Amino acid changes in a minibinder against a Planctomycetota oxidoreductase domain

The target was a pyruvate/ketoisovalerate oxidoreductase catalytic domain-containing protein from Planctomycetota.

Target sequence: MVHKIVPVPEELRSKKIILAGEAGQGIKLMAHALANILAKLGKEISLNLVYDAAVRGGNIHAEIVYSDDPIDVPFFEEADIGLQLSKTPDPSIRAKLMLIESSACGAECKKCEIKCPASDRVPFEKLAIEQFNSPIFVNMIALGRLLSKIGINLEKVDFASEFPPQFFNENIKAIRYGYTYKD

Starting binder: QWFERRLEFLFEARGYYEEKPLESGDETIDVFTFQNDDGNELVFYIRNPSEEVEEAREFARELQR

Modelled complex:
């Protein structure tokens, strides 16, 4: 068997990703979908799902490390890229670049902007409602935006087993919409 | 072996289960989820070498209570 190794850019060899949101925003589904996509693309993966036990229905976050090499330490203090879907983001979550729901913190809350040294604000909820008639697709639009930001070639992604048959086509459309979304 | 050290050292697992494997071309990717007392989950994706899969299963059985 012959293996062809294609060099990849340094930024695609490994990344630390954090996905955060409120209960009910489908963070676990989004995290598993991302991890499954990366695994099928040949990456080593660790996924750490952290639930806020102090608050029922509270925040959830997922920590993903992917690498071309075996992962010895599946934990980190600062992500390379993060995604915050909560309207009241946790400011203790740190990333070099944060994708943020644009309605987060409202006009009176500046804490997220002060604590996010680099951010990409997208109206995920508005887009989900306008384009897909439901806010349940926020997580998949955001996942699409994230896949674009980390440089995944969407044409190489295999979605066949990632989603239950219910909403399968809509989830795919939402991911493609988020992937190509222009500000 | 290496699975054991990482799990015992970094994450005090109390339970485990296998999820549906992923199929990718000629590869099967097994997915193991380990849980701690807080309910947090650490998920591993193990590529198609049968020895690592059997080691992971053996380790997981030793964690069962």
């Amino acid at each position: 068997m012959v293996h062809k190794i294609v060099p990849v850019p340094e930024e695609l060899r490994s990344k630390k990703i954090i996905l955060a949101g409120e209960a009910g925003q489908g963070i676990k589904l989004m995290a598993h979908a991302l991890a499954n996509i990366l695994a099928k693309l040949g990456k080593e993966i660790s996924l750490n799902l952290v639930y806020d036990a102090a608050v029922r229905g509270g925040n959830i976050h997922a920590e993903i490390v992917y690498s071309d090499d075996p992962i010895d330490v599946p934990f980190f203090e600062e992500a390379d890229i993060g995604l915050q879907l909560s309207k009241t983001p946790d400011p203790s979550i740190r990333a070099k670049l944060m994708l943020i729901e644009s309605s987060a913190c409202g006009a009176e809350c500046k804490k997220c902007e002060i604590k996010c040294p680099a951010s990409d604000r997208v109206p995920f909820e508005k887009l989900a409602i306008e384009q897909f008639n439901s806010p349940i697709f926020v997580n998949m639009i955001a996942l699409g935006r994230l896949l674009s930001k980390i440089g995944i070639n969407l044409e190489k992604v295999d979605f066949a087993s990632e989603f239950p048959p219910q909403f399968f086509n809509e989830n795919i459309k939402a991911i493609r919409y988020g992937y190509t979304y222009k500000d | 072996q290496w699975f054991e050290r990482r799990l015992e050292f970094l994450f005090e697992a109390r339970g485990y289960y296998e999820e549906k494997p992923l199929e990718s071309g000629d590869e099967t990717i097994d997915v193991f989820t380990f849980q701690n007392d807080d309910g947090n989950e650490l998920v591993f994706y193990i590529r198609n070498p049968s020895e690592e899969v059997e080691e992971a299963r053996e380790f997981a059985r030793e964690l069962q209570r």

All structures and binding effects here were computed, not measured.

Ser24Lys + Arg47Trp was predicted to reduce affinity sharply relative to the template (the best design so far, initially the starting binder). Binder Ser24 had hydrogen-bonded to the target's Lys40 backbone, and Arg47 to the backbone of Ala39, Gly42 and Lys43. The mutant had no reliable placement, perhaps because tryptophan cannot reproduce arginine's spread of hydrogen bond donors.

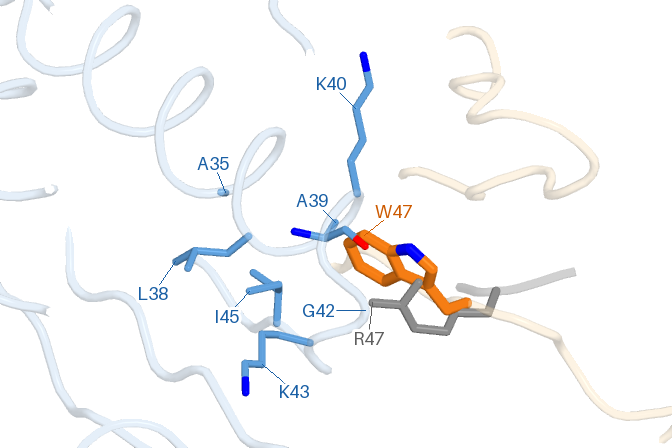
Arg47Trp overlaid on the template pose near target Ala39, Gly42 and Lys43, with the old side chain gray, the new one orange and target residues blue. The close-ups each come from a single predicted structure, whose polar contacts are dashed; a bond that most other predictions lack is treated as absent in the text.

With Tyr17Ile + Tyr45Phe, the modelled complex formed about as readily, and the template was kept. Binder Tyr17 had only grazed target Lys28, and isoleucine made no lasting contact. Phe45, on the binder's second strand, lost tyrosine's hydrogen bond to target Asn36 but still lay against Ala35, Asn36, Ala39 and Ile45. That suggested the ring mattered more than its hydroxyl.

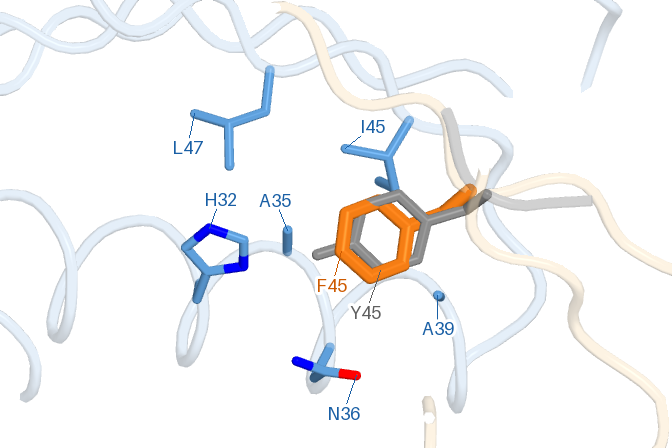
Tyr45Phe beside target Ala35, Asn36, Ala39 and Ile45.

The complex bearing Phe44Met + Tyr45Asn was predicted to be far looser than the template's. Binder Phe44 had only brushed target Ile45, whereas Tyr45 had covered a largely nonpolar patch. Small, polar asparagine probably left that patch bare, although the mutant gave no dependable structure and methionine may have contributed.

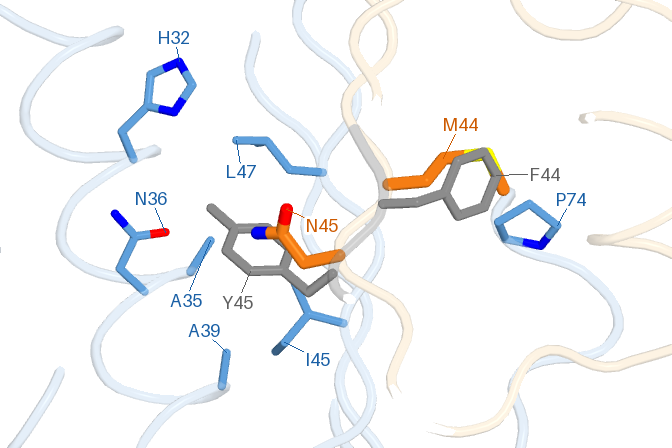
Tyr45Asn and Phe44Met with target Ala35, Asn36, Ala39, Ile45 and Pro74.

Per the model, Ile29Val + Glu41Arg probably impaired recognition severely. Binder Ile29 had rested on target Ala39. Glu41 had formed a salt bridge with target Lys28, paired backbones with Leu49, and leaned on Leu49 and Tyr51. No convincing pose emerged. Arginine would put a positive charge beside Lys28, a plausible penalty, while valine would shorten the reach toward Ala39.

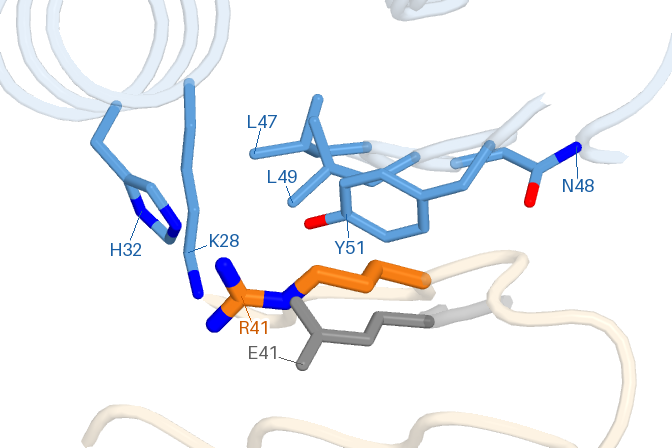
Glu41Arg overlaid on the template pose near target Lys28, Leu49 and Tyr51.

The model estimated that Leu22Gln + Glu41Met diminished binding. Leu22, in a binder loop, had touched target Asn36, and glutamine made that position polar. Methionine at 41 could not form the salt bridge with target Lys28. With the mutant's placement uncertain, neither change could be singled out.

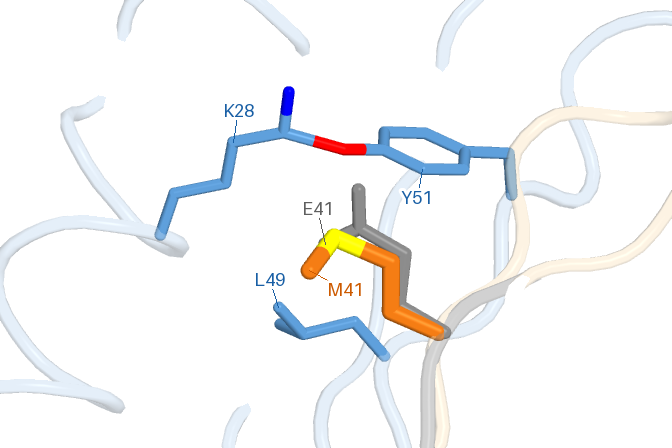
Glu41Met beside target Lys28, Leu49 and Tyr51.

Asn40Tyr + Tyr45Asp was predicted to lower affinity greatly. Binder Asn40 had sat against target Val50 and hydrogen-bonded to the Tyr51 backbone, a bond that a bulky ring would struggle to keep. Aspartate at 45 would bring a charge to the patch around target Ala39 and Ile45. Both seemed unfavorable, but there was no trustworthy pose to check.

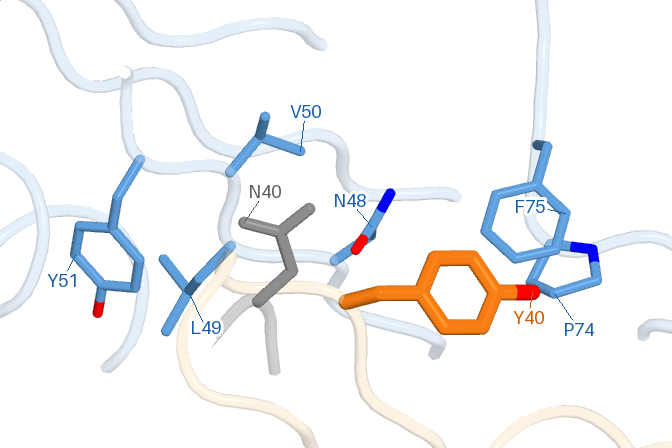
Asn40Tyr overlaid on the template pose near target Val50 and Tyr51.

Upon Phe11His + Glu41Tyr, the computed complex formed about as readily, so the template stayed. His11, in the binder's first helix, lost phenylalanine's contact with target Phe75, while binder Phe9 came to lie on Pro74 and Phe75. Tyr41 gave up the salt bridge but kept the backbone pairing with target Leu49 and the packing against Leu49 and Tyr51. The salt bridge therefore looked dispensable, at least with an aromatic replacement.

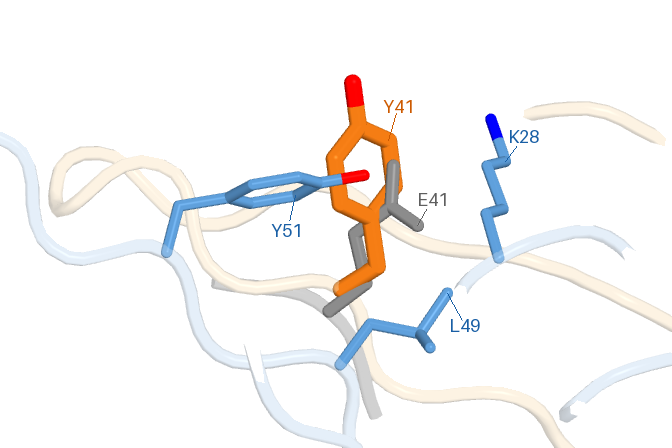
Glu41Tyr beside target Lys28, Leu49 and Tyr51.

The complex carrying Tyr45Ile + Arg47Val was expected to be much looser. The model could not place this mutant with confidence. Both replacements suit a strand, but isoleucine lacks the broad face that binder Tyr45 laid on the target helix, and valine cannot make Arg47's side-chain hydrogen bonds. Either loss could have been responsible.

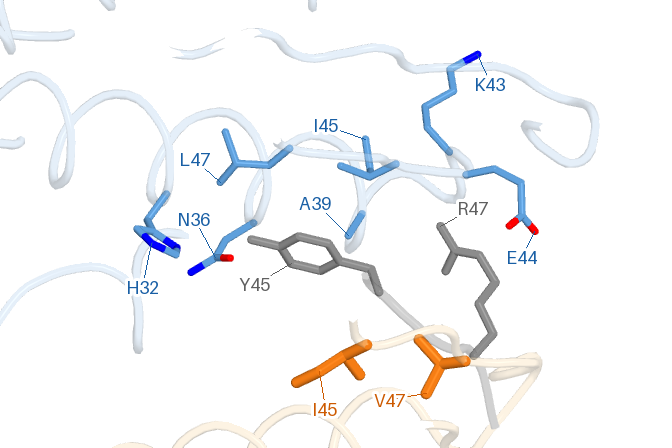
Tyr45Ile and Arg47Val overlaid on the template pose near target Asn36, Ala39, Lys43 and Ile45.

According to the model, Arg6Gln + Arg47Tyr probably harmed recognition badly, and no credible pose was found. Binder Arg6 had hydrogen-bonded to the target's Ile71 backbone and lain against Asp72. Arg47 had bonded to the backbone where a target helix ends, a place whose exposed carbonyls generally suit a positive charge. Its loss had now accompanied a large predicted drop with tryptophan, valine and tyrosine, though always alongside another change.

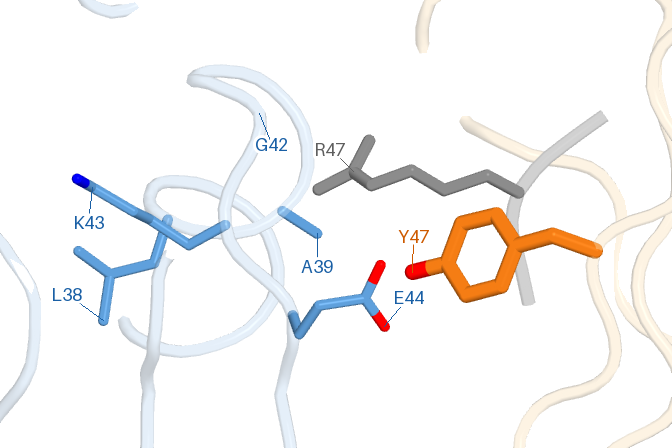
Arg47Tyr overlaid on the template pose near target Ala39, Gly42 and Lys43.

The model estimated that Leu22Trp + Ser24Tyr left binding essentially unchanged, and neither change was carried forward. Binder Trp22 kept leucine's contact with target Asn36 and added Lys40. Tyr24 traded serine's bond to the target's Lys40 backbone for packing on Lys40 and Asp158, plus a hydrogen bond to Asp158. Binder Tyr45 meanwhile stopped packing against target Asn36. The loop apparently had room for large rings without profiting from them.

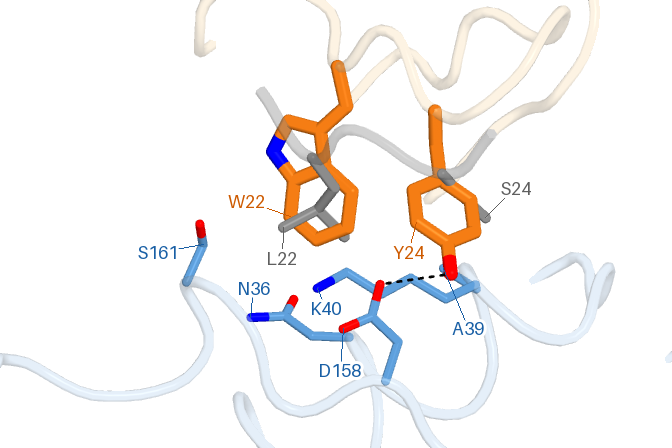
Leu22Trp and Ser24Tyr with target Asn36, Lys40 and Asp158.

Glu4Ser + Ala60Gly was predicted to enhance affinity greatly, and this mutant became the template. Neither position, one near the binder's N-terminus and the other in its second helix, touched the target consistently before or after. Elsewhere, binder Ile29 gained contact with target Lys40, and binder Arg6 slipped off target Asp72. These small shifts did not explain the gain, which could not be assigned to either change alone.

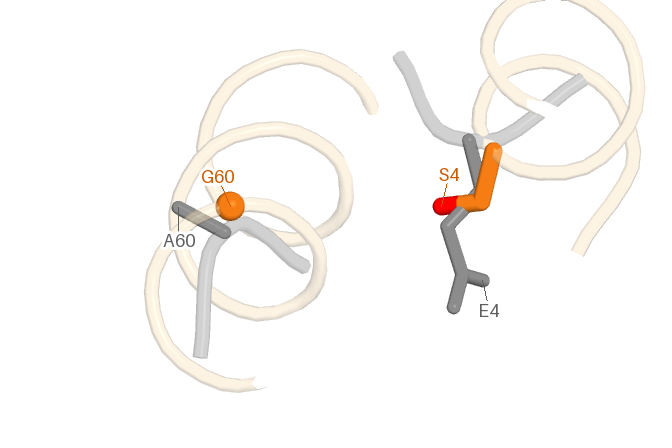
Glu4Ser and Ala60Gly, with the old binder overlaid on the new pose and no target residue near enough to draw.

With Glu12Arg + Leu42Phe, the modelled complex formed less readily than the new template's. Binder position 12 stayed clear of the target. Leu42 had nestled against target Asn48, Pro74 and Phe75, whereas phenylalanine lost Pro74 and the binder shifted. Despite new contacts from binder Phe9 and Leu22, its Phe11, Ile29 and Phe44 came away from target Phe75, Lys40 and Ser46, respectively. The ring may have been too large for the site.

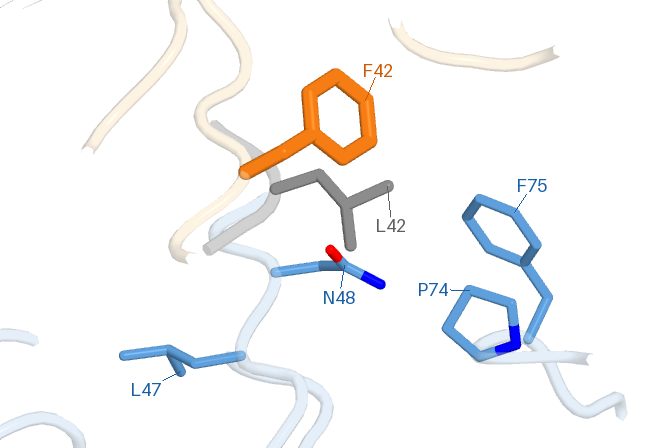
Leu42Phe beside target Asn48, Pro74 and Phe75.

The complex bearing Glu41Asp + Val43Glu was predicted to be far looser, with no well-defined pose. Binder residues 41 and 43 had paired backbones with target Leu49 and Leu47. Aspartate kept the charge but is shorter and a poor strand former, while glutamate put a charge near nonpolar Leu47. Together they may have disrupted the strand pairing.

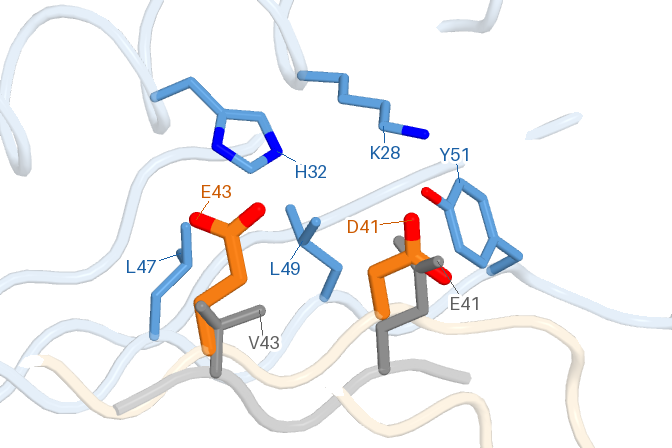
Val43Glu and Glu41Asp overlaid on the template pose near target Lys28, Leu47 and Leu49.

Per the model, Asn40Phe + Leu42Thr probably weakened recognition greatly. Binder Phe40 lay against target Asn48 and Val50 but lost asparagine's bond to the Tyr51 backbone. Thr42 hydrogen-bonded to target Asn48 but abandoned Pro74 and Phe75. The binder shifted, its Phe11, Ile29 and Phe44 again losing contacts. A new backbone bond from binder Gly39 to target Tyr51 apparently did not compensate.

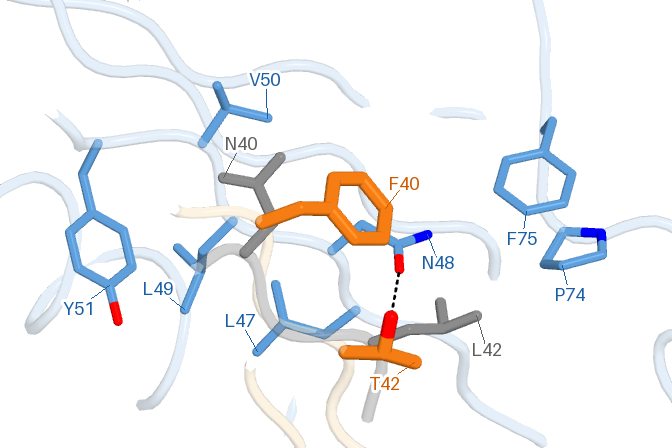
Asn40Phe and Leu42Thr with target Asn48, Val50, Tyr51, Pro74 and Phe75.

The model estimated that Tyr17Thr + Ile46Val boosted binding, and this mutant became the template. Binder position 17 had no persistent contact either way, and position 46 only skimmed target Glu44 with either side chain. Elsewhere, binder Ser4 gained a hydrogen bond to target Asp72, Leu7 met Asp72 and Leu10 met Pro74, while Phe11 left Phe75. The benefit may have been indirect, through better seating of the first helix.

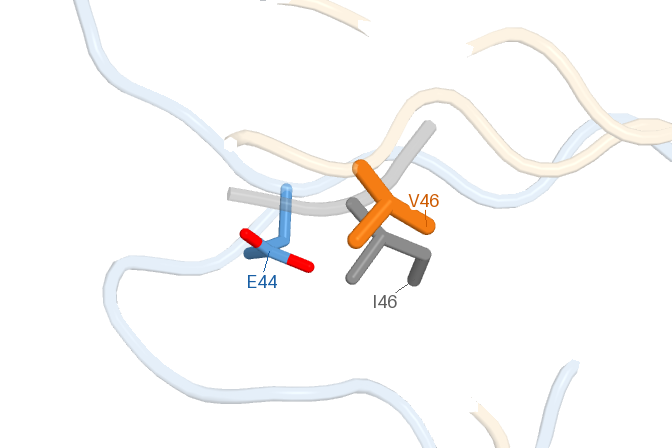
Ile46Val beside target Glu44.

The best design was therefore Glu4Ser + Tyr17Thr + Ile46Val + Ala60Gly, with a confidently modelled interface and predicted binding far better than the start's.

Final binder: QWFSRRLEFLFEARGYTEEKPLESGDETIDVFTFQNDDGNELVFYVRNPSEEVEEAREFGRELQR

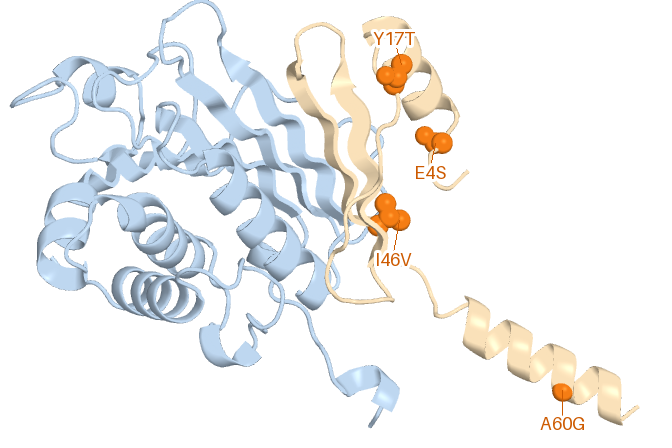
The whole final complex, with the target pale blue, the binder pale orange and side chains differing from the start as orange spheres.

Overall, the predictions favored a binder strand spanning positions 40 to 47, paired with the target backbone at Ile45, Leu47 and Leu49. Along that strand, they favored asparagine at 40 for the target's Tyr51 backbone, glutamate or tyrosine at 41, leucine at 42 against target Pro74 and Phe75, and valine at 43 against Leu47. They also favored an aromatic ring at 45 over target Ala35, Ala39 and Ile45, and arginine at 47 by the end of that helix. Binder Leu7, Leu10 and Arg14 supported the strand by covering target Asp72, Pro74 and Phe75.

The predictions argued against rings at binder position 40; arginine, aspartate or methionine at 41; phenylalanine or threonine at 42; an acid at 43; nonaromatic residues at 45; and replacing Arg47. Because changes always came in pairs, each preference remains an inference. The predicted gains came from leaving the strand's main contacts alone and trimming side chains that had little or no contact with the target.